A nanobody against an archaeal nucleotidyltransferase domain protein

The surface that this nanobody covered lay across helices and a strand of a nucleotidyltransferase domain-containing protein from a Candidatus Pacearchaeota archaeon. It offered a phenylalanine ring, a nonpolar patch of isoleucine and methionine, and several acidic side chains. Structures and binding changes alike came from computational prediction, not from the lab.

Target sequence: MSKKIPNIEKILDFKEFLDDIVLVTGSYANNKQTSKSDIDLVIITKEDPFKKQKLIDNLTSLFLPKFHPIVISYKDFIEMLLDTKENYGKEIFKNRLLFRNSRRYYELIKEAVKNGFRG

Starting nanobody sequence: QVQLQESGGGLEQAGDSLRLSCAASGLTVSDYAMGWFRQAPGKEREFVAYIYGSDGSTYYTNSVKGRFTISRDNAKNTVYLQMNSLKPEDTAVYYCARLISYSAEGNRRLVSYWGQGTQVTVSS

Predicted starting complex, target first:
């Protein structure tokens, strides 16, 4: 089954995110979306996440359905996986649809496992 | 384990100043985006300010710009919020936080750790 996420191609065509992990979580990732559902977009980057957050906010600001984009660093993602408490990084791990740089995503998972992450 | 402990809250009059402190353990404050949120009675917890990066870049919500200053002391592993020109609408419980992102407006999932909170009350 090919998953269709409205307007995802416009994000993927934007070369500023070429080197980043791009994924969707939430209802669009597990096929439980409704006509009122927002799209939970995640970009995981080794660059400055705050600068990139401003870029994705601007790019998606007028899209329908509405996007809720979150940009996080590689470091924060790994740390969230390693934390003992539930958090957004673990939510991503449990429910994601990968669109770009899936090899790097799994490299981050491997790094987390090396440091104690057990899923 | 990560712990964030706020102190310095109290009762002030409008126009006064107050400095809040957030002592951190289990993390190094200079490695993360650290910030302050506040929650007024009957309202959702809202973003106030954060400090990020090795250069100490700062961001503020519009209602506090020019009045509040966030800073940190890396040797003491402590984040500060200097609150000048206090107004009654600044009355809230103030929470120290470690942020994962700043742009999800008012969304608690942007915060990985919360402090216990310190009460600030500003009377007219």
């Amino acid at each position: 089954m090919s998953k269709k996420i409205p307007n995802i191609e416009k994000i993927l065509d934007f070369k500023e995110f070429l080197d980043d992990i791009v994924l969707v979580t939430g209802s669009y990732a597990n096929n439980k979306q409704t006509s009122k559902s927002d799209i939970d977009l995640v970009i995981i980057t080794k660059e400055d996440p705050f600068k990139k957050q401003k870029l994705i906010d601007n790019l998606t600001s007028l899209f329908l359905p509405k996007f809720h984009p979150i940009v996080i660093s590689y470091k924060d993602f790994i740390e969230m996986l390693l934390d003992t408490k539930e958090n957004y990084g673990k939510e991503i791990f449990k429910n994601r649809l990968l669109f770009r740089n899936s090899r790097r995503y799994y490299e981050l998972i491997k790094e987390a496992v090396k440091n104690g992450f057990r899923g | 384990q990560v712990q964030l402990q706020e102190s310095g809250g109290g009762l002030e009059q409008a126009g006064d100043s107050l400095r809040l402190s957030c002592a951190a353990s289990g993390l190094t404050v200079s490695d993360y985006a650290m910030g302050w949120f506040r929650q007024a009675p009957g309202k959702e917890r809202e973003f106030v300010a954060y400090i990020y990066g090795s250069d100490g870049s700062t961001y503020y919500t519009n209602s506090v710009k020019g009045r509040f200053t966030i800073s940190r002391d890396n040797a003491k592993n402590t984040v500060y919020l200097q609150m000048n020109s206090l107004k009654p609408e600044d009355t809230a419980v103030y929470y120290c936080a470690r942020l994962i992102s700043y742009s999800a407006e008012g969304n608690r999932r942007l915060v990985s750790y919360w402090g216990q909170g310190t009460q600030v009350t500003v009377s007219s």

Residues were numbered sequentially along each chain, not by an antibody convention. In the starting model, binder A33 in CDR1, Y50 and Y52 in CDR2, and Y102 in CDR3 gathered around target F50. Binder R98 formed salt bridges with target D76 and E79, while binder I100 lay against target I72, D76 and M80. Hydrogen bonds joined binder Y32, S101, S103 and Y113 to target E79, Q53, D57 and D83, respectively. Each design was made from the best design so far, and its substitutions were kept only if predicted binding improved.

The first design, A33F in CDR1 with S101A in CDR3, lowered predicted affinity. A33 had touched target F50, and S101 had hydrogen-bonded to target Q53. The variant could not be placed reliably, so its contacts were unknown. Phenylalanine may have crowded a space suited to a methyl group, and alanine lacked the hydroxyl for the hydrogen bond.

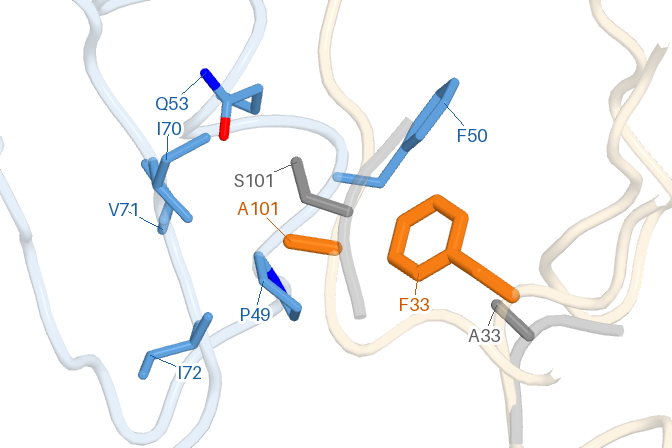
A33F and S101A near target F50 and Q53, with old side chains in gray, new ones in orange and target residues in blue. In every panel, a dashed line is a polar contact in that particular model; the description keeps to bonds found in a majority of the models.

Versus the starting design, the CDR3 variant with Y102W and S103L was predicted to be the weaker binder. Y102 had rested against target F50 and Q53, and S103 had touched target Q53 and hydrogen-bonded to target D57. No dependable arrangement emerged, but both replacements added bulk, and leucine could offer the aspartate no side-chain hydrogen bond.

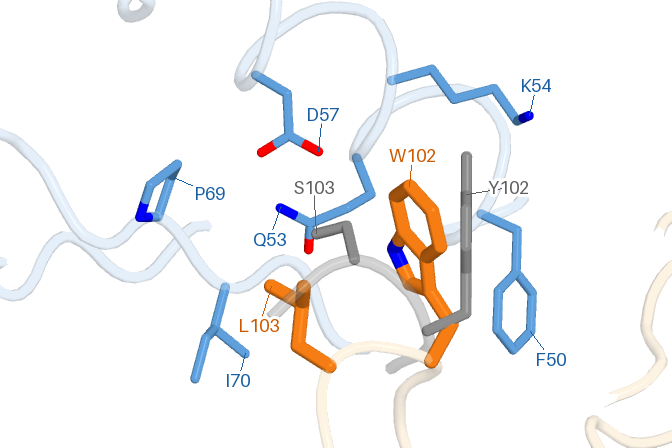
Y102W and S103L beside target F50, Q53, K54 and D57.

As a variant of the starting design, S101G with A104T was expected to bind more weakly. Glycine removed the hydroxyl that had reached target Q53 and may have loosened CDR3, whereas A104 had held no lasting contact. The modelled complex was too uncertain to show what either new residue did.

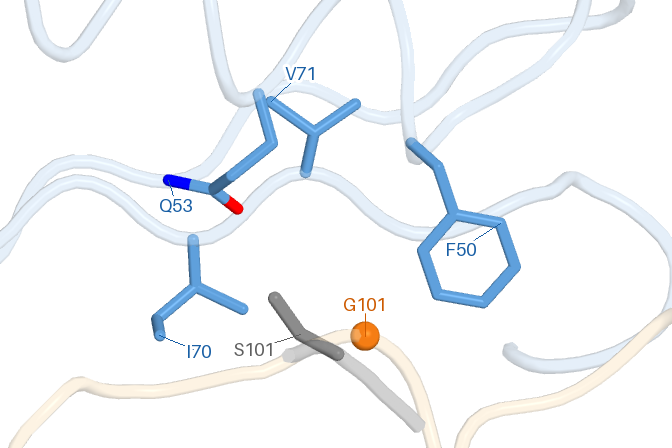
S101G with target F50, Q53, I70 and V71.

For Y52V, Y102V and S103L together, the predicted consequence for complex formation was a loss. Both tyrosines had leaned on target F50, and S103 had bonded to target D57. The new contacts were unresolved, although short, branched valines would plausibly cover less of the phenylalanine than the aromatic rings had.

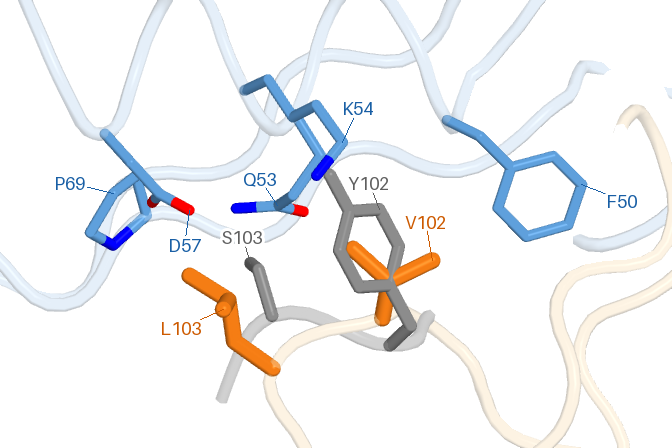
Y102V and S103L near target F50, Q53 and D57.

The CDR3 design with R108T and S112D was computed to be a far worse binder than the starting one. Neither original residue had touched the target consistently, and the variant had no trustworthy placement, so contacts did not explain the result. Making the binder more negative may have been unfavorable near an acidic surface.

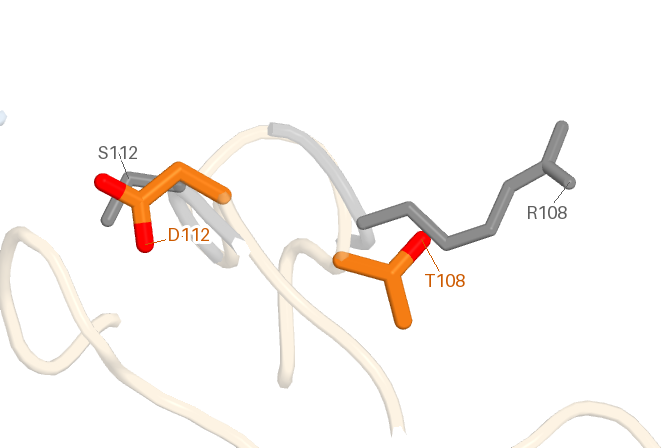
R108T and S112D, with no target residue close enough to be drawn.

Combining Y52W, R98L and S101Y sharply lowered predicted affinity. Leucine could not reproduce the salt bridges from R98 to target D76 and E79, and larger rings replaced the side chains that had met target F50 and Q53. Lost charge pairing and crowding were both plausible causes, but the binding geometry remained uncertain.

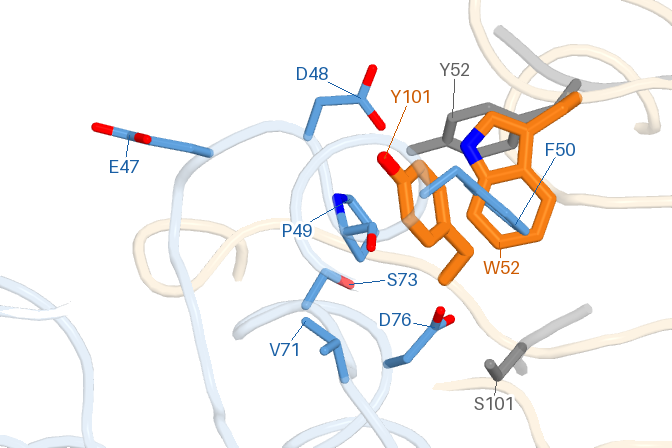
Y52W and S101Y, overlaid on the earlier design's pose, near target D48, F50, V71 and D76.

Versus the starting design, the variant with A33L and Y52F was predicted to be much the weaker binder. Both original residues had contacted target F50, and the variant found no reliable fit. Extra hydrophobicity was apparently not enough here: leucine may have been too large, or the tyrosine hydroxyl may have been useful.

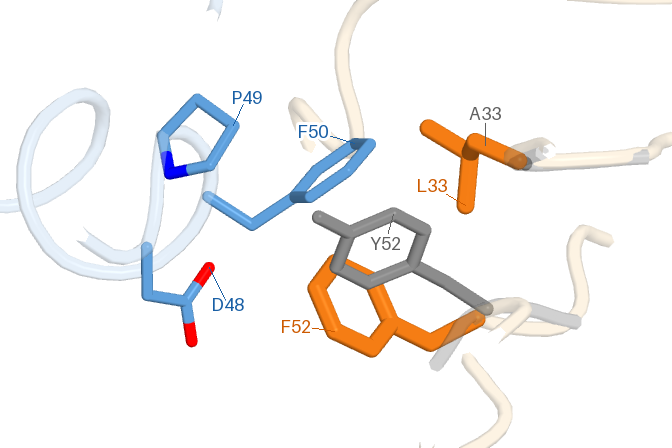
A33L and Y52F, overlaid on the earlier design's pose, beside target D48, P49 and F50.

As a variant of the starting design, Y32E with Y52R was expected to bind far more weakly. Y32 had hydrogen-bonded to target E79, which a glutamate might instead repel, and arginine replaced a ring that had lain against target F50. The model did not settle where either new side chain went.

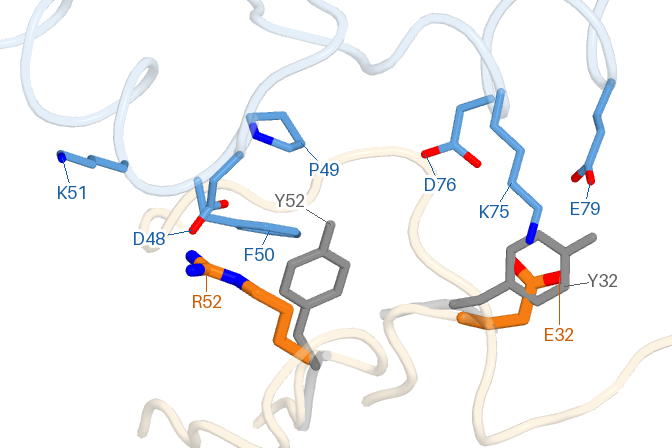
Y32E and Y52R, overlaid on the earlier design's pose, with target D48, F50, K75 and E79.

For L99M, E105L and N107G in CDR3, the predicted consequence for complex formation was a large gain. None of the original residues had made a lasting contact. M99 now reached target F50 and L105 lay against target D57 and S61, while G107 had no regular partner. Methionine may have added nonpolar cover to the ring, and removing glutamate may have relieved repulsion from target D57, though their contributions could not be separated. This became the best design so far.

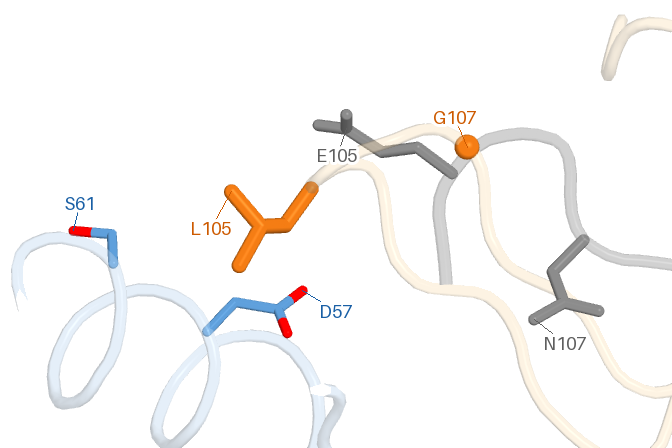
E105L and N107G near target D57 and S61, with the old binder overlaid on the new pose.

The design adding A104P and R108F was computed to be a worse binder than the best design so far. Proline, like alanine before it, only grazed target D57. R108 had by now come to lie against target H68 and I70, and phenylalanine kept only the isoleucine contact. Losing arginine's reach or charge may have outweighed the new hydrogen bonds from binder S101 to target Q53 and the backbone of target V71.

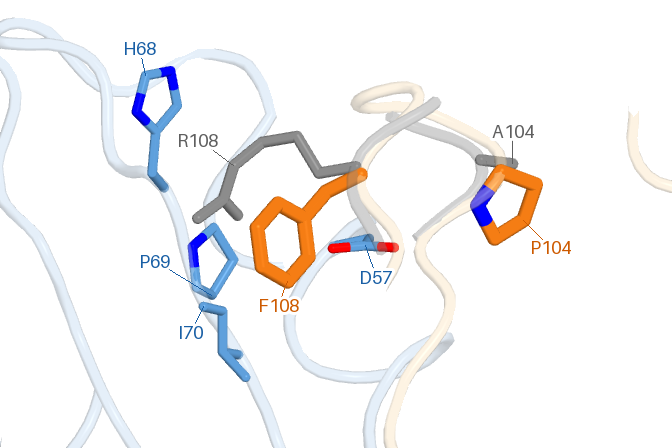
A104P and R108F with target D57, H68 and I70.

Pairing A104P with G106T raised predicted affinity. This time proline rested against target K54, while position 106 still had no consistent contact. Binder Y32 and Y102 also gained packing against target E79 and F50, respectively. Both substitutions restricted backbone freedom and may have steadied CDR3. They were carried forward, and the contrast with the preceding design cast suspicion on R108F there, without isolating it.

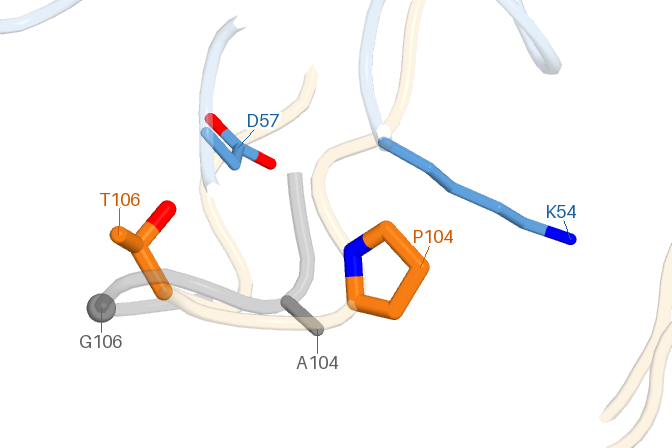
A104P and G106T beside target K54 and D57.

Versus this new best design so far, the variant with S57D in CDR2 and P104A and R108I in CDR3 was predicted to be the weaker binder. Alanine gave up target K54. Isoleucine still touched target H68 and I70 but lost arginine's salt bridge to target D40 and hydrogen bond to the H68 backbone, suggesting that packing alone was insufficient. Where serine had lacked a partner, the binder's new aspartate paired with target K51 but sat near the like charge of target D48.

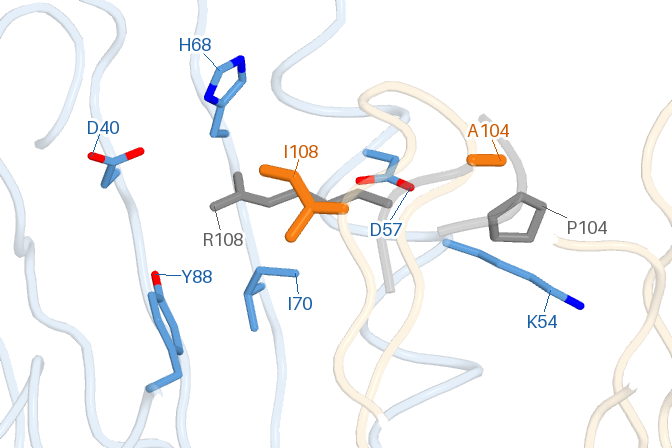
P104A and R108I with target D40, K54, H68 and I70.

As a variant of the best design so far, Y59Q with L105F and L110W was expected to bind far more weakly. In CDR2, glutamine only brushed target K54, where tyrosine had packed. F105 kept target D57 and added S61, but W110 traded leucine's contacts with target I72 and Y88 for target I70, which binder R108 no longer touched. The bulky tryptophan may have disturbed the fit of its neighbors.

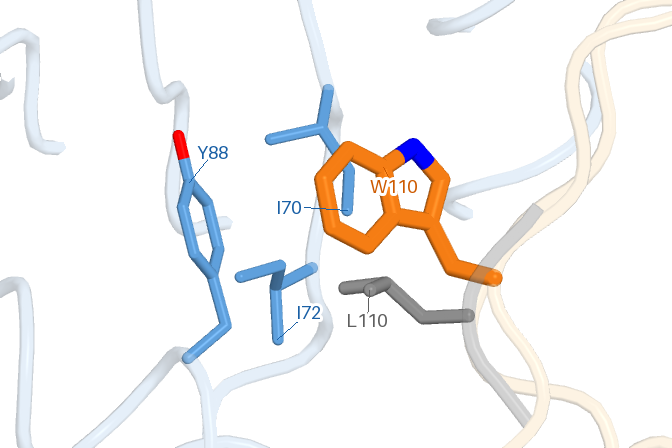
L110W among target I70, I72 and Y88.

For Y32L, I100L and L110S, the predicted consequence for complex formation was a large loss. L32 let go of target K75 and E79, L100 lost target I72, and S110 left target I72 and Y88. The binder shifted, and its Y52, Y59 and M99 also lost contacts. Uncovering the nonpolar target I72 may have helped to unseat it.

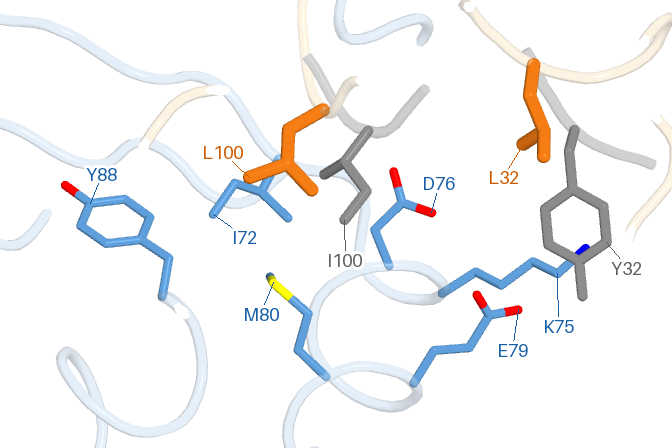
Y32L and I100L near target I72, K75, D76, E79 and M80.

The design with S101L, R108F and L110Y was computed to be a far worse binder than the best design so far. L101 pressed against target I70 and I72, where serine had made only glancing contacts. However, F108 lost target D40 and H68, Y110 moved from target I72 and Y88 to M80 and N87, and binder I100 came off target I72. The new nonpolar contacts seemed to displace better ones.

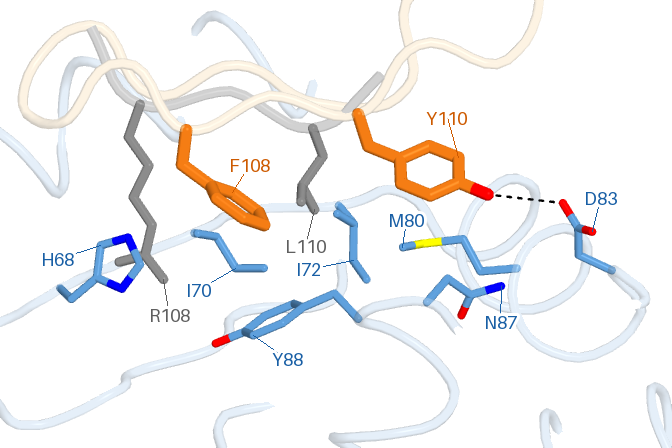
R108F and L110Y with target H68, I70, I72, M80, N87 and Y88.

Introducing Y52H, I100V and P104W greatly lowered predicted affinity. Histidine gained a hydrogen bond to target D48 but lost target P49, and valine, a carbon shorter than isoleucine, no longer reached target M80. W104 stayed on target K54, and the binder backbone gained hydrogen bonds to target D57. These additions apparently failed to offset thinner packing or the loss of proline's rigidity.

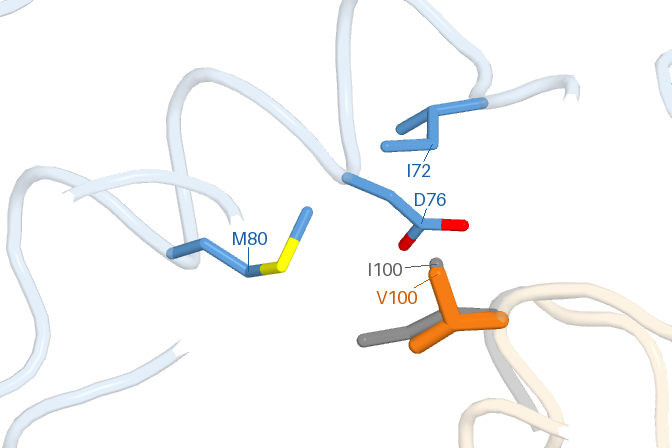
I100V beside target I72, D76 and M80.

Versus the best design so far, the variant with P104A, L105E and R108T was predicted to be much the weaker binder. The replaced residues had engaged target K54, D57, D40, H68 and I70, whereas none of the new ones held a contact. Binder L110 also lost target I72. Restoring an acid and removing an arginine probably suited the target's aspartates poorly.

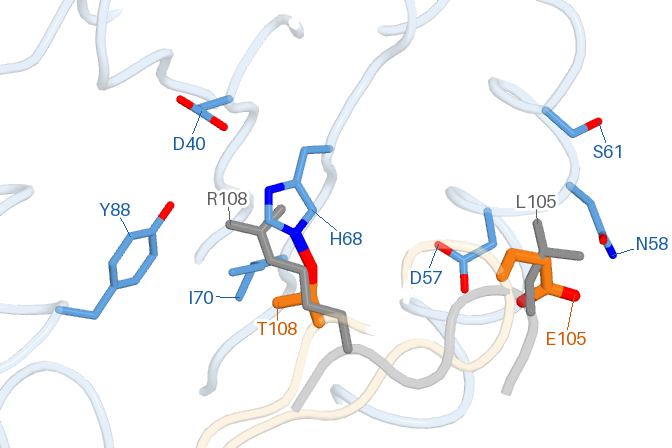
L105E and R108T with target D40, D57, S61, H68 and I70.

As a variant of the best design so far, Y52D with Y102F was expected to bind about equally well, and it was not kept. F102 preserved the contact with target F50, suggesting that the ring sufficed. D52 gave up tyrosine's packing against target D48, P49 and F50 and sat near the charge of D48, but formed a salt bridge with target K51. New links from binder S54 to target D48 and binder D55 to target K51 may have helped to offset these costs and the loss of binder Y32's contacts.

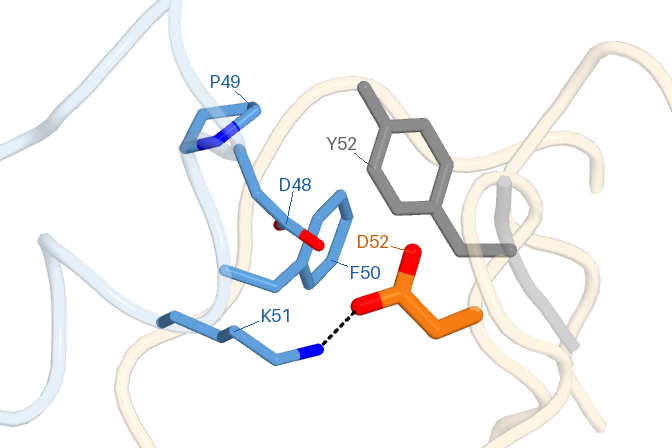
Y52D near target D48, P49, F50 and K51.

The best design overall carried L99M, A104P, E105L, G106T and N107G, all in CDR3. It was predicted to bind far better than the starting nanobody, and its interface was modelled with confidence.

Final sequence: QVQLQESGGGLEQAGDSLRLSCAASGLTVSDYAMGWFRQAPGKEREFVAYIYGSDGSTYYTNSVKGRFTISRDNAKNTVYLQMNSLKPEDTAVYYCARMISYSPLTGRRLVSYWGQGTQVTVSS

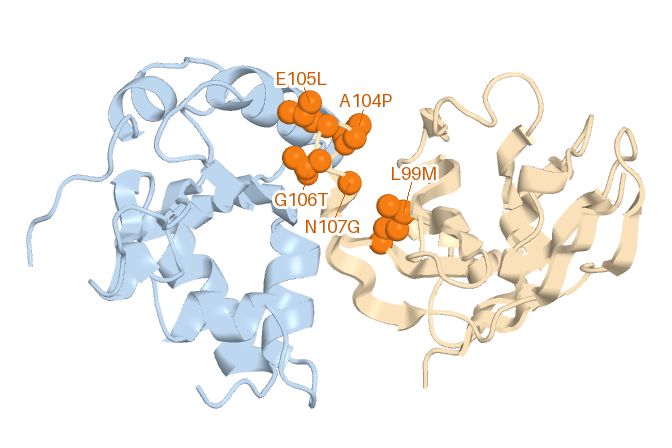
The whole final complex, with the target in pale blue, the binder in pale orange and side chains that differ from the start as orange spheres.

The predictions favored a binder that enclosed target F50 with a small A33, a flexible M99 and aromatic rings at positions 50, 52 and 102. They favored aliphatic side chains of the right shape around target I72, with binder I100 also reaching target M80 and binder L110 reaching target Y88. Arginines suited the acidic sites, binder R98 at target D76 and E79 and binder R108 at target D40. Along the target helix bearing Q53, K54 and D57, the preferred binder had Y59, a hydrogen-bonding S103, a rigid P104 and an uncharged L105.

The predictions disfavored designs that enlarged binder position 33, removed either arginine, replaced S101, I100 or L110, or returned glutamate to position 105. The binder's Y52 ring and Y32 contacts appeared dispensable when new polar contacts formed. Because substitutions always came in groups, these preferences were inferences from combinations, and were best supported where they recurred, as at binder R108 and L110.